Student: The target is a tissue inhibitor of metalloproteinase from Cyanobacteriota: MKKMLLSAASLLAIFQATAAYACSCIPSNPQQSFESAQAVFAGRVIDVIQPNPDSEVQVRFEVSRIWKGQKRPQIVVMTSSSSASCGYSFQAGEQYLVYASRQKSQLETGLCSGTKPLSMAEQDLAVLGEGETPRPGR

The starting nanobody is: DVQLQESGGGLVQAGGSLRLSCAASGSISSFFAVGWWRQAPGKEREFVARILNADDITLADSVKGRFTISIDSAENTLALQMNRLKPEDTAVYYCFAFRNTVYWGQGTQVTVSS

Predicted structure:
């Protein structure tokens, strides 16, 4: 008596695991943002510099108003390179209200810092008030 | 849910004084920030003075030396003492308070005649 051929059709269910990662923080209110920051200022982005894809982003601001920190006409702030690591995406020429904290010797900001376009900062500005202009020449 | 009510506005001659008060429906000391903004006809709303954490006071340059801001804990009010008033101080004065969001009063008219 001749052989039975067992044909096993294995249905391979391809389970596609989608890796989702996102910045996970509670957005700050103006009080929390101000209290956590070592520098609070309004400024226009002069340039955005990232030497390579793995580097932090360096953002240089022309400062118009200051509420906390050194009264400099330009301030440099670092941010992470991606929103997944809570980096803030700045646009050159645009104006922002910036809340920055000191990490070692440099200022840093991100999505959880309360930093926002200046046009969206009405509540913050009501609380902060007029601010000070930076000192001339530096 | 938070209500602010200004009082003490009115007509005064140049060089005169007025005291504005702002009553809050909650404890005035519970707000992170309290203060005053003003708006003259046809102009943008202008910062006047504020207090952060009940002790960090800032005044606009245009009112420094003439205006004083304070909290009266016993009366639970925010006050603005306005001295040596000028016609340029003519505006509607708005109290504000911040806790999670900004609350505004309805405003009180100050008119300084020359």
């Amino acid at each position: 008596m001749k052989k039975m051929l067992l044909s096993a059709a294995s249905l391979l269910a391809i389970f596609q695991a989608t890796a989702a990662y996102a910045c996970s923080c509670i957005p700050s209110n103006p009080q929390q943002s101000f209290e956590s920051a070592q520098a609070v200022f309004a400024g226009r982005v002069i340039d955005v510099i990232q030497p390579n894809p793995d580097s932090e982003v360096q953002v240089r601001f022309e400062v118009s108003r200051i509420w906390k920190g050194q009264k400099r006409p330009q301030i440099v702030v670092m941010t992470s390179s991606s929103s997944a690591s809570c980096g803030y995406s700045f646009q050159a020429g645009e104006q922002y209200l910036v809340y920055a904290s000191r990490q070692k010797s440099q200022l840093e900001t991100g999505l959880c810092s309360g930093t926002k376009p200046l046009s969206m900062a009405e509540q913050d500005l009501a609380v902060l008030g007029e601010g000070e202009t930076p000192r001339p020449g530096r | 849910d938070v209500q602010l009510q200004e009082s003490g506005g009115g007509l005064v001659q140049a060089g005169g004084s007025l005291r504005l008060s702002c009553a809050a429906s909650g404890s005035i000391s519970s707000f992170f920030a309290v203060g005053w903004w003003r708006q003259a006809p046809g102009k943008e709303r202008e910062f006047v003075a504020r207090i952060l954490n009940a002790d960090d006071i800032t005044l606009a340059d245009s009112v420094k030396g003439r205006f004083t801001i304070s909290i009266d804990s016993a009366e639970n009010t925010l006050a603005l003492q306005m001295n040596r008033l000028k016609p340029e101080d003519t505006a509607v004065y708005y109290c504000f308070a911040f806790r999670n969001t900004v609350y505004w009063g309805q405003g009180t008219q100050v008119t300084v005649s020359s």

Tutor: Every structure and outcome here reflects how a prediction model sees the interface, and none is a laboratory measurement.

Student: Numbering sequentially along each chain, the first design makes F98Y and V102L in the binder's CDR3. F98 rests against the target's N29, P30, Q31 and V127, and V102 against its Q123. What happens?

Tutor: The pair is predicted to boost binding greatly, and this becomes the parent sequence. Y98 keeps to the target's P30 and V127, while L102 still meets Q123. Tyrosine's hydroxyl may suit the partly polar surroundings, and leucine may fill its space better, but neither mutation can be credited alone.

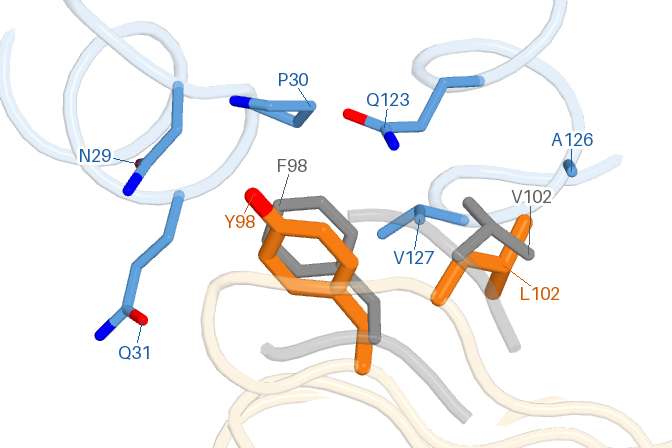
F98Y and V102L near target N29, P30, Q31, Q123 and V127, with old side chains gray, new ones orange and target residues blue. Each close-up shows one of several predicted models, with close polar atoms joined by dashes; the text goes by what most predictions agree on, which may be fewer bonds.

Student: What about T101S, at a CDR3 position with no lasting contact with the target?

Tutor: It is predicted to be harmless, with no gain, so the parent sequence stays. Serine makes no steady contact either, which suggests that threonine's methyl group matters little.

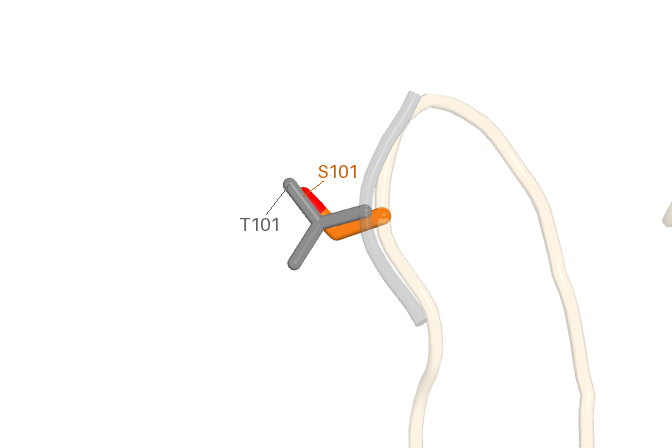
T101S, with no target residue near enough to draw.

Student: Next come F32M and R50P. In CDR1, F32 lies against the target's Q31, F34, E35 and V127, and in CDR2, R50 hydrogen-bonds to the backbone of target L128.

Tutor: This design comes out far behind in the prediction, with no reliable placement on the target. Methionine gives up the aromatic ring, while proline cannot donate the hydrogen bond and may distort its strand. Either could be responsible.

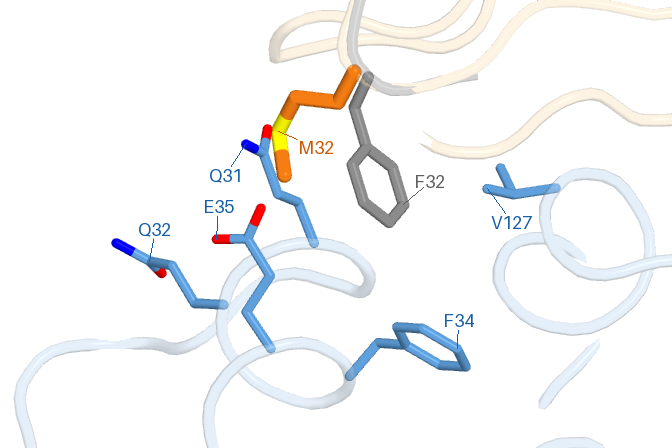
F32M overlaid on the parent's pose, near target Q31, F34, E35 and V127.

Student: The binder's R99, in CDR3, has no stable partner on the target. How does R99Q fare?

Tutor: Affinity is expected to stay about the same, and the mutation is not kept. Q99 does form a hydrogen bond to target Q31, but an exposed bond may be worth little more than the bonds to water it replaces.

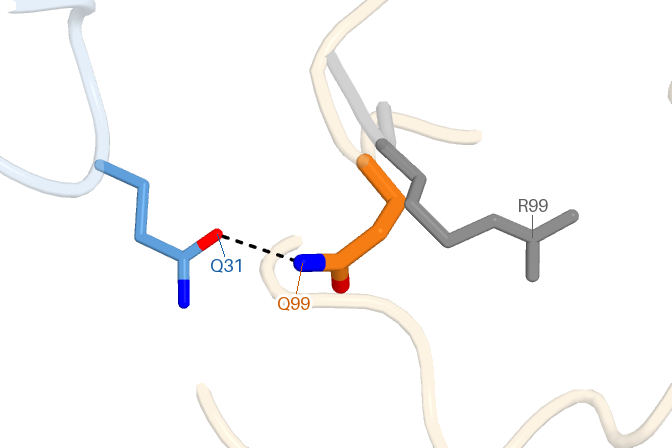
R99Q beside target Q31.

Student: What does F32L do, replacing the binder's ring against target Q31, F34, E35 and V127?

Tutor: It is predicted to diminish binding sharply, and no convincing complex emerges. Leucine is also hydrophobic, so that property alone seems insufficient. The site probably needs the reach or flat face of phenylalanine.

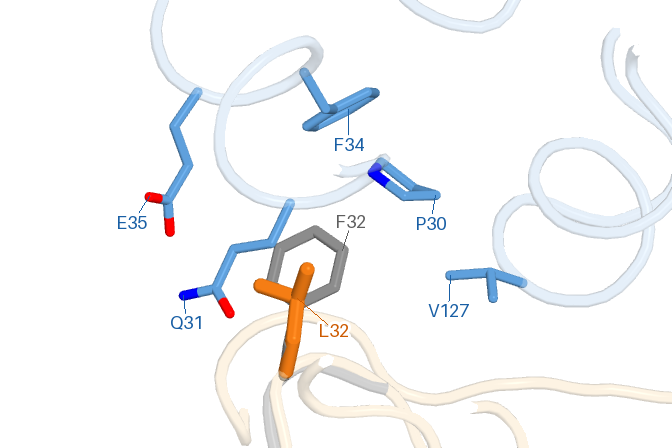
F32L overlaid on the parent's pose, near target P30, Q31, F34, E35 and V127.

Student: Those target neighbors include the polar Q31 and E35. What about F32Q?

Tutor: Glutamine is expected to reduce affinity severely, leaving the binding position uncertain. It could in principle hydrogen-bond to those residues, but it is probably a poor cover for the target's nonpolar F34 and V127.

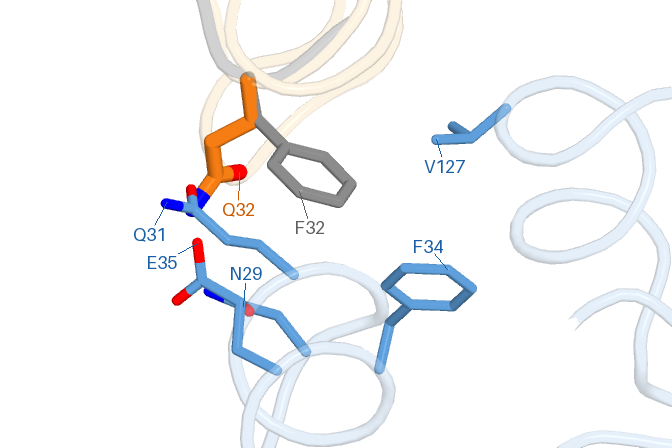
F32Q with target N29, Q31, F34, E35 and V127.

Student: Another design pairs R50K with Y98W. The binder's R50 bonds to the backbone of target L128, and its Y98 sits on target P30 and V127.

Tutor: Together they are predicted to be very harmful, and the complex is too uncertain to read new contacts from. Lysine keeps the charge but is shorter and lacks arginine's flat array of donors, while tryptophan may be too bulky. Their effects cannot be separated here.

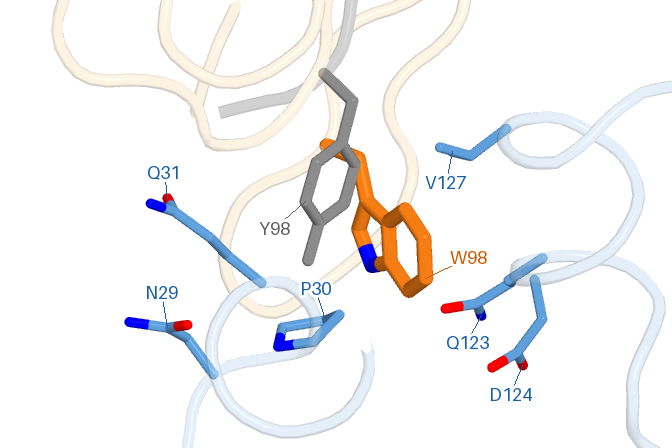
Y98W among target N29, P30, Q31, Q123, D124 and V127.

Student: And F32S with L52F? The binder's F32 spans target Q31, F34, E35 and V127, and L52, in CDR2, also leans on that F34.

Tutor: The design comes out behind in the prediction. S32 touches only target Q31, while F52 reaches Q31, F34 and V127. The binder shifts: its W37 meets target G129, and its R50 bonds to the backbone of V127. Its D61 moves away from the like-charged target E130, but its D56 approaches E35, another acid. The new ring may partly stand in for the lost one.

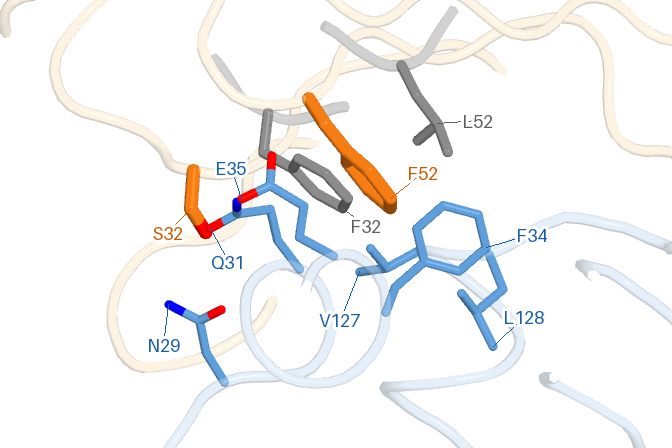
F32S and L52F near target Q31, F34, E35, V127 and L128.

Student: Suppose F32H comes with Y98F, changing the ring on target Q31, F34, E35 and V127 and the ring on target P30 and V127.

Tutor: That is predicted to diminish binding greatly, with no dependable docking arrangement. Histidine is smaller and more polar than phenylalanine, and Y98F undoes part of the first design, so both may contribute.

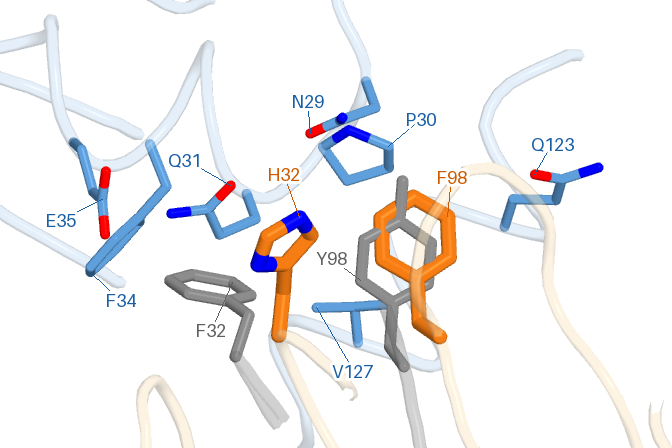
F32H and Y98F with target P30, Q31, F34, E35 and V127.

Student: How about F32N alone, at the same patch of target Q31, F34, E35 and V127?

Tutor: It comes out far behind the parent sequence in the prediction, and the binder finds no clear seat. As with glutamine, an amide probably cannot replace the ring's broad nonpolar surface.

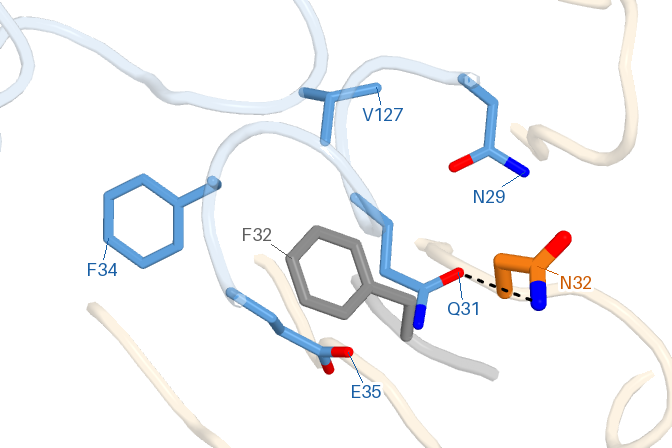
F32N beside target N29, Q31, F34, E35 and V127.

Student: Now take N53L in CDR2 and N100R in CDR3. N53 only grazes the target's E35, and N100 just brushes its N29.

Tutor: These are expected to reduce affinity substantially. L53 still only skims target E35, and R100 holds no steady contact. Such small contact changes do not explain the loss, though the asparagines might help shape their loops.

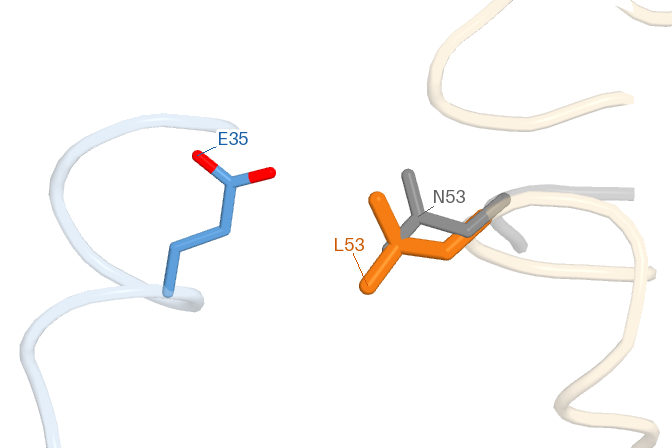
N53L next to target E35.

Student: The binder's L52 rests on target F34. What follows from L52I?

Tutor: It comes out about level in the prediction and is not carried forward. I52 also rests on target F34, so this hydrophobic contact appears to tolerate different branching.

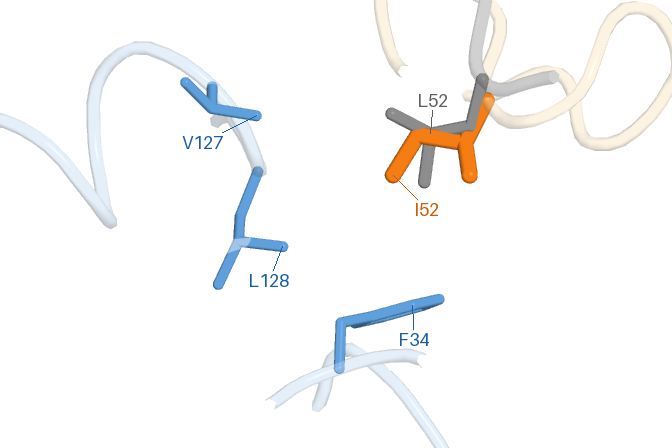
L52I near target F34, V127 and L128.

Student: At the base of CDR3, F96 presses against target V127. What does F96E do?

Tutor: It is predicted to be highly harmful, and no trustworthy bound arrangement remains. Burying a carboxylate against valine would mean shedding water with no compensating partner, which is a likely cause alongside the loss of the ring.

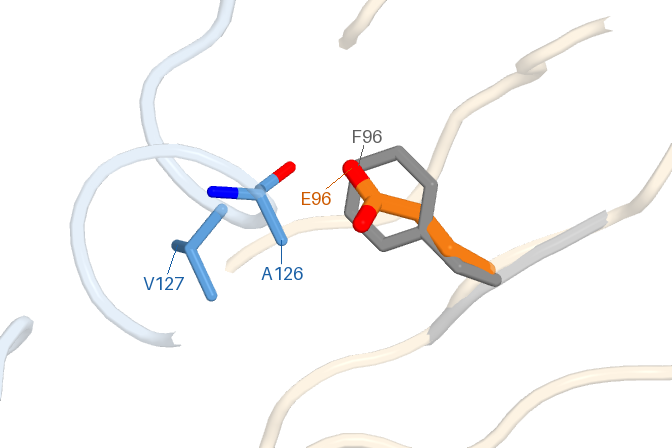
F96E overlaid on the parent's pose, near target A126 and V127.

Student: Then F32N appears with N100Q. In the parent sequence, F32 contacts target Q31, F34, E35 and V127, while N100 lightly touches target N29.

Tutor: The combination is predicted to diminish binding steeply, again without a well-defined complex. F32N does this by itself, so we learn little about N100Q except that it offers no rescue.

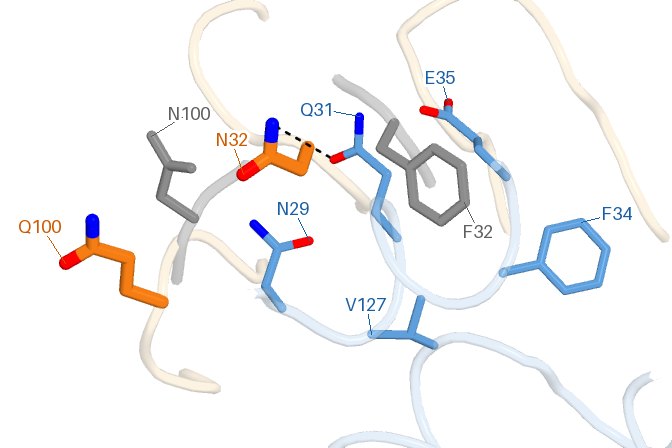
F32N and N100Q with target N29, Q31, F34, E35 and V127.

Student: The binder's L102 lies against target Q123. How does L102M compare?

Tutor: Methionine is expected to reduce affinity. It contacts the target's A126 and V127 instead of Q123, and the binder's F96 loses its contact with V127. The longer side chain may be intruding on that ring's space.

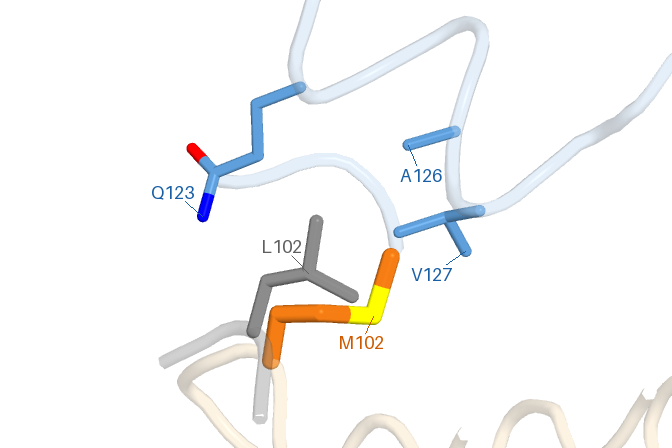
L102M beside target Q123, A126 and V127.

Student: And L102F, putting a ring where leucine meets target Q123?

Tutor: That comes out far behind in the prediction. F102 touches the target's Q123, A126 and V127, and the binder's N100 gains a hydrogen bond to target N29, yet F96 again parts from V127. Both replacements suggest that added contacts here do not repay disturbing F96.

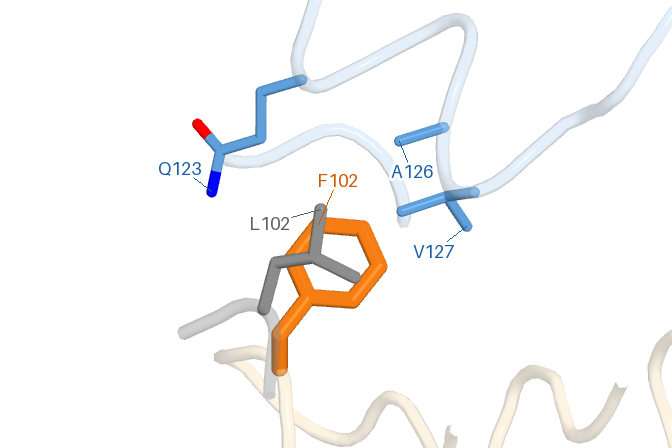
L102F beside target Q123, A126 and V127.

Student: What about T58G in CDR2, where threonine makes no consistent contact with the target?

Tutor: It is expected to enhance affinity, and this design becomes the parent sequence. G58 has no steady contact either, so the contacts give no explanation. Glycine might let the nearby backbone settle more comfortably, but that is conjecture.

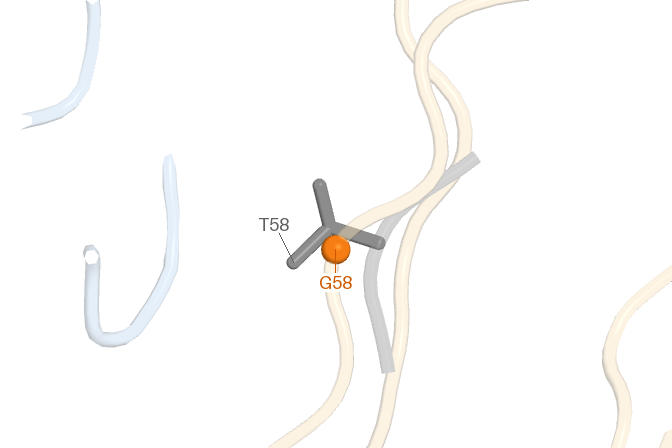
T58G, with no target residue close enough to show.

Student: On this new parent sequence, the binder's R99 still has no regular partner on the target. What does R99Q do here?

Tutor: Once more it is predicted to be harmless but no real help, and it is not kept. The hydrogen bond from Q99 to target Q31 reappears and seems to add little.

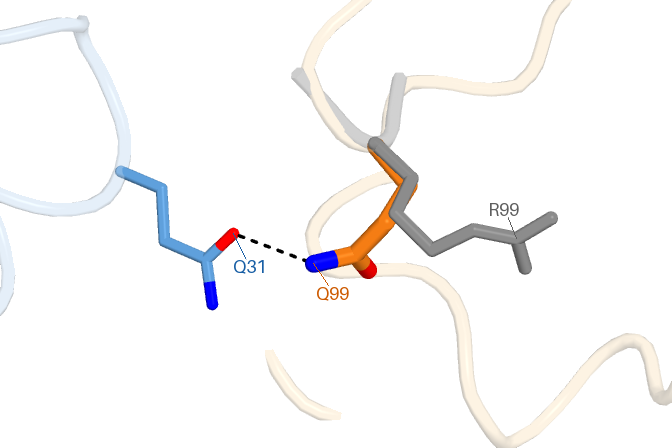
R99Q with target Q31.

Student: Which design is best overall?

Tutor: The one carrying F98Y, V102L and T58G, which comes out far ahead of the start in the prediction and has a confidently modelled interface: DVQLQESGGGLVQAGGSLRLSCAASGSISSFFAVGWWRQAPGKEREFVARILNADDIGLADSVKGRFTISIDSAENTLALQMNRLKPEDTAVYYCFAYRNTLYWGQGTQVTVSS

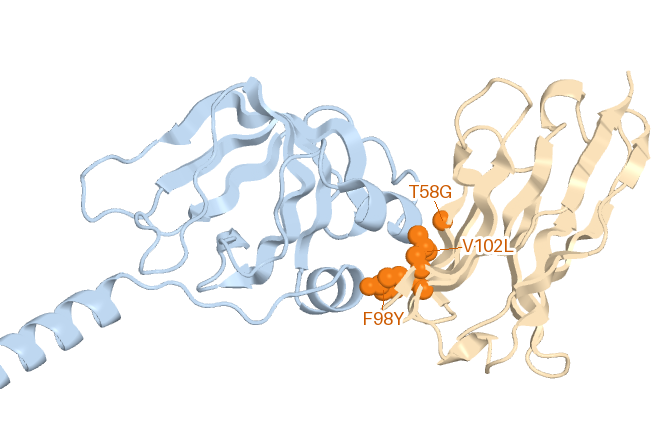
The whole final complex, with the target pale blue, the binder pale orange and the side chains that differ from the start as orange spheres.

Student: So what does this target want from a binder?

Tutor: The predictions favor aromatic rings gathered around the target's helical V127: the binder's F32, which also covers target Q31, F34 and E35, its F96, and its Y98, which also covers target P30. Binder position 52 takes leucine or isoleucine against target F34.

Hydrogen bonds border this patch in the model. The binder's R50 and framework W37 reach the backbone of target L128 and A126, respectively, and the backbone of its D61 bonds to target E130 despite their like charges. Framework F47 lies over target G129 and E130. None of these is mutated alone, so their individual worth is uncertain.

The predictions also favor leucine at binder position 102 and glycine at 58. They disfavor aliphatic or polar replacements for F32, an acid at 96, longer or bulkier residues at 102, and the pairing of N53L with N100R. An extra hydrogen bond from position 99 brings no expected gain, so preserving the aromatic packing appears to come first.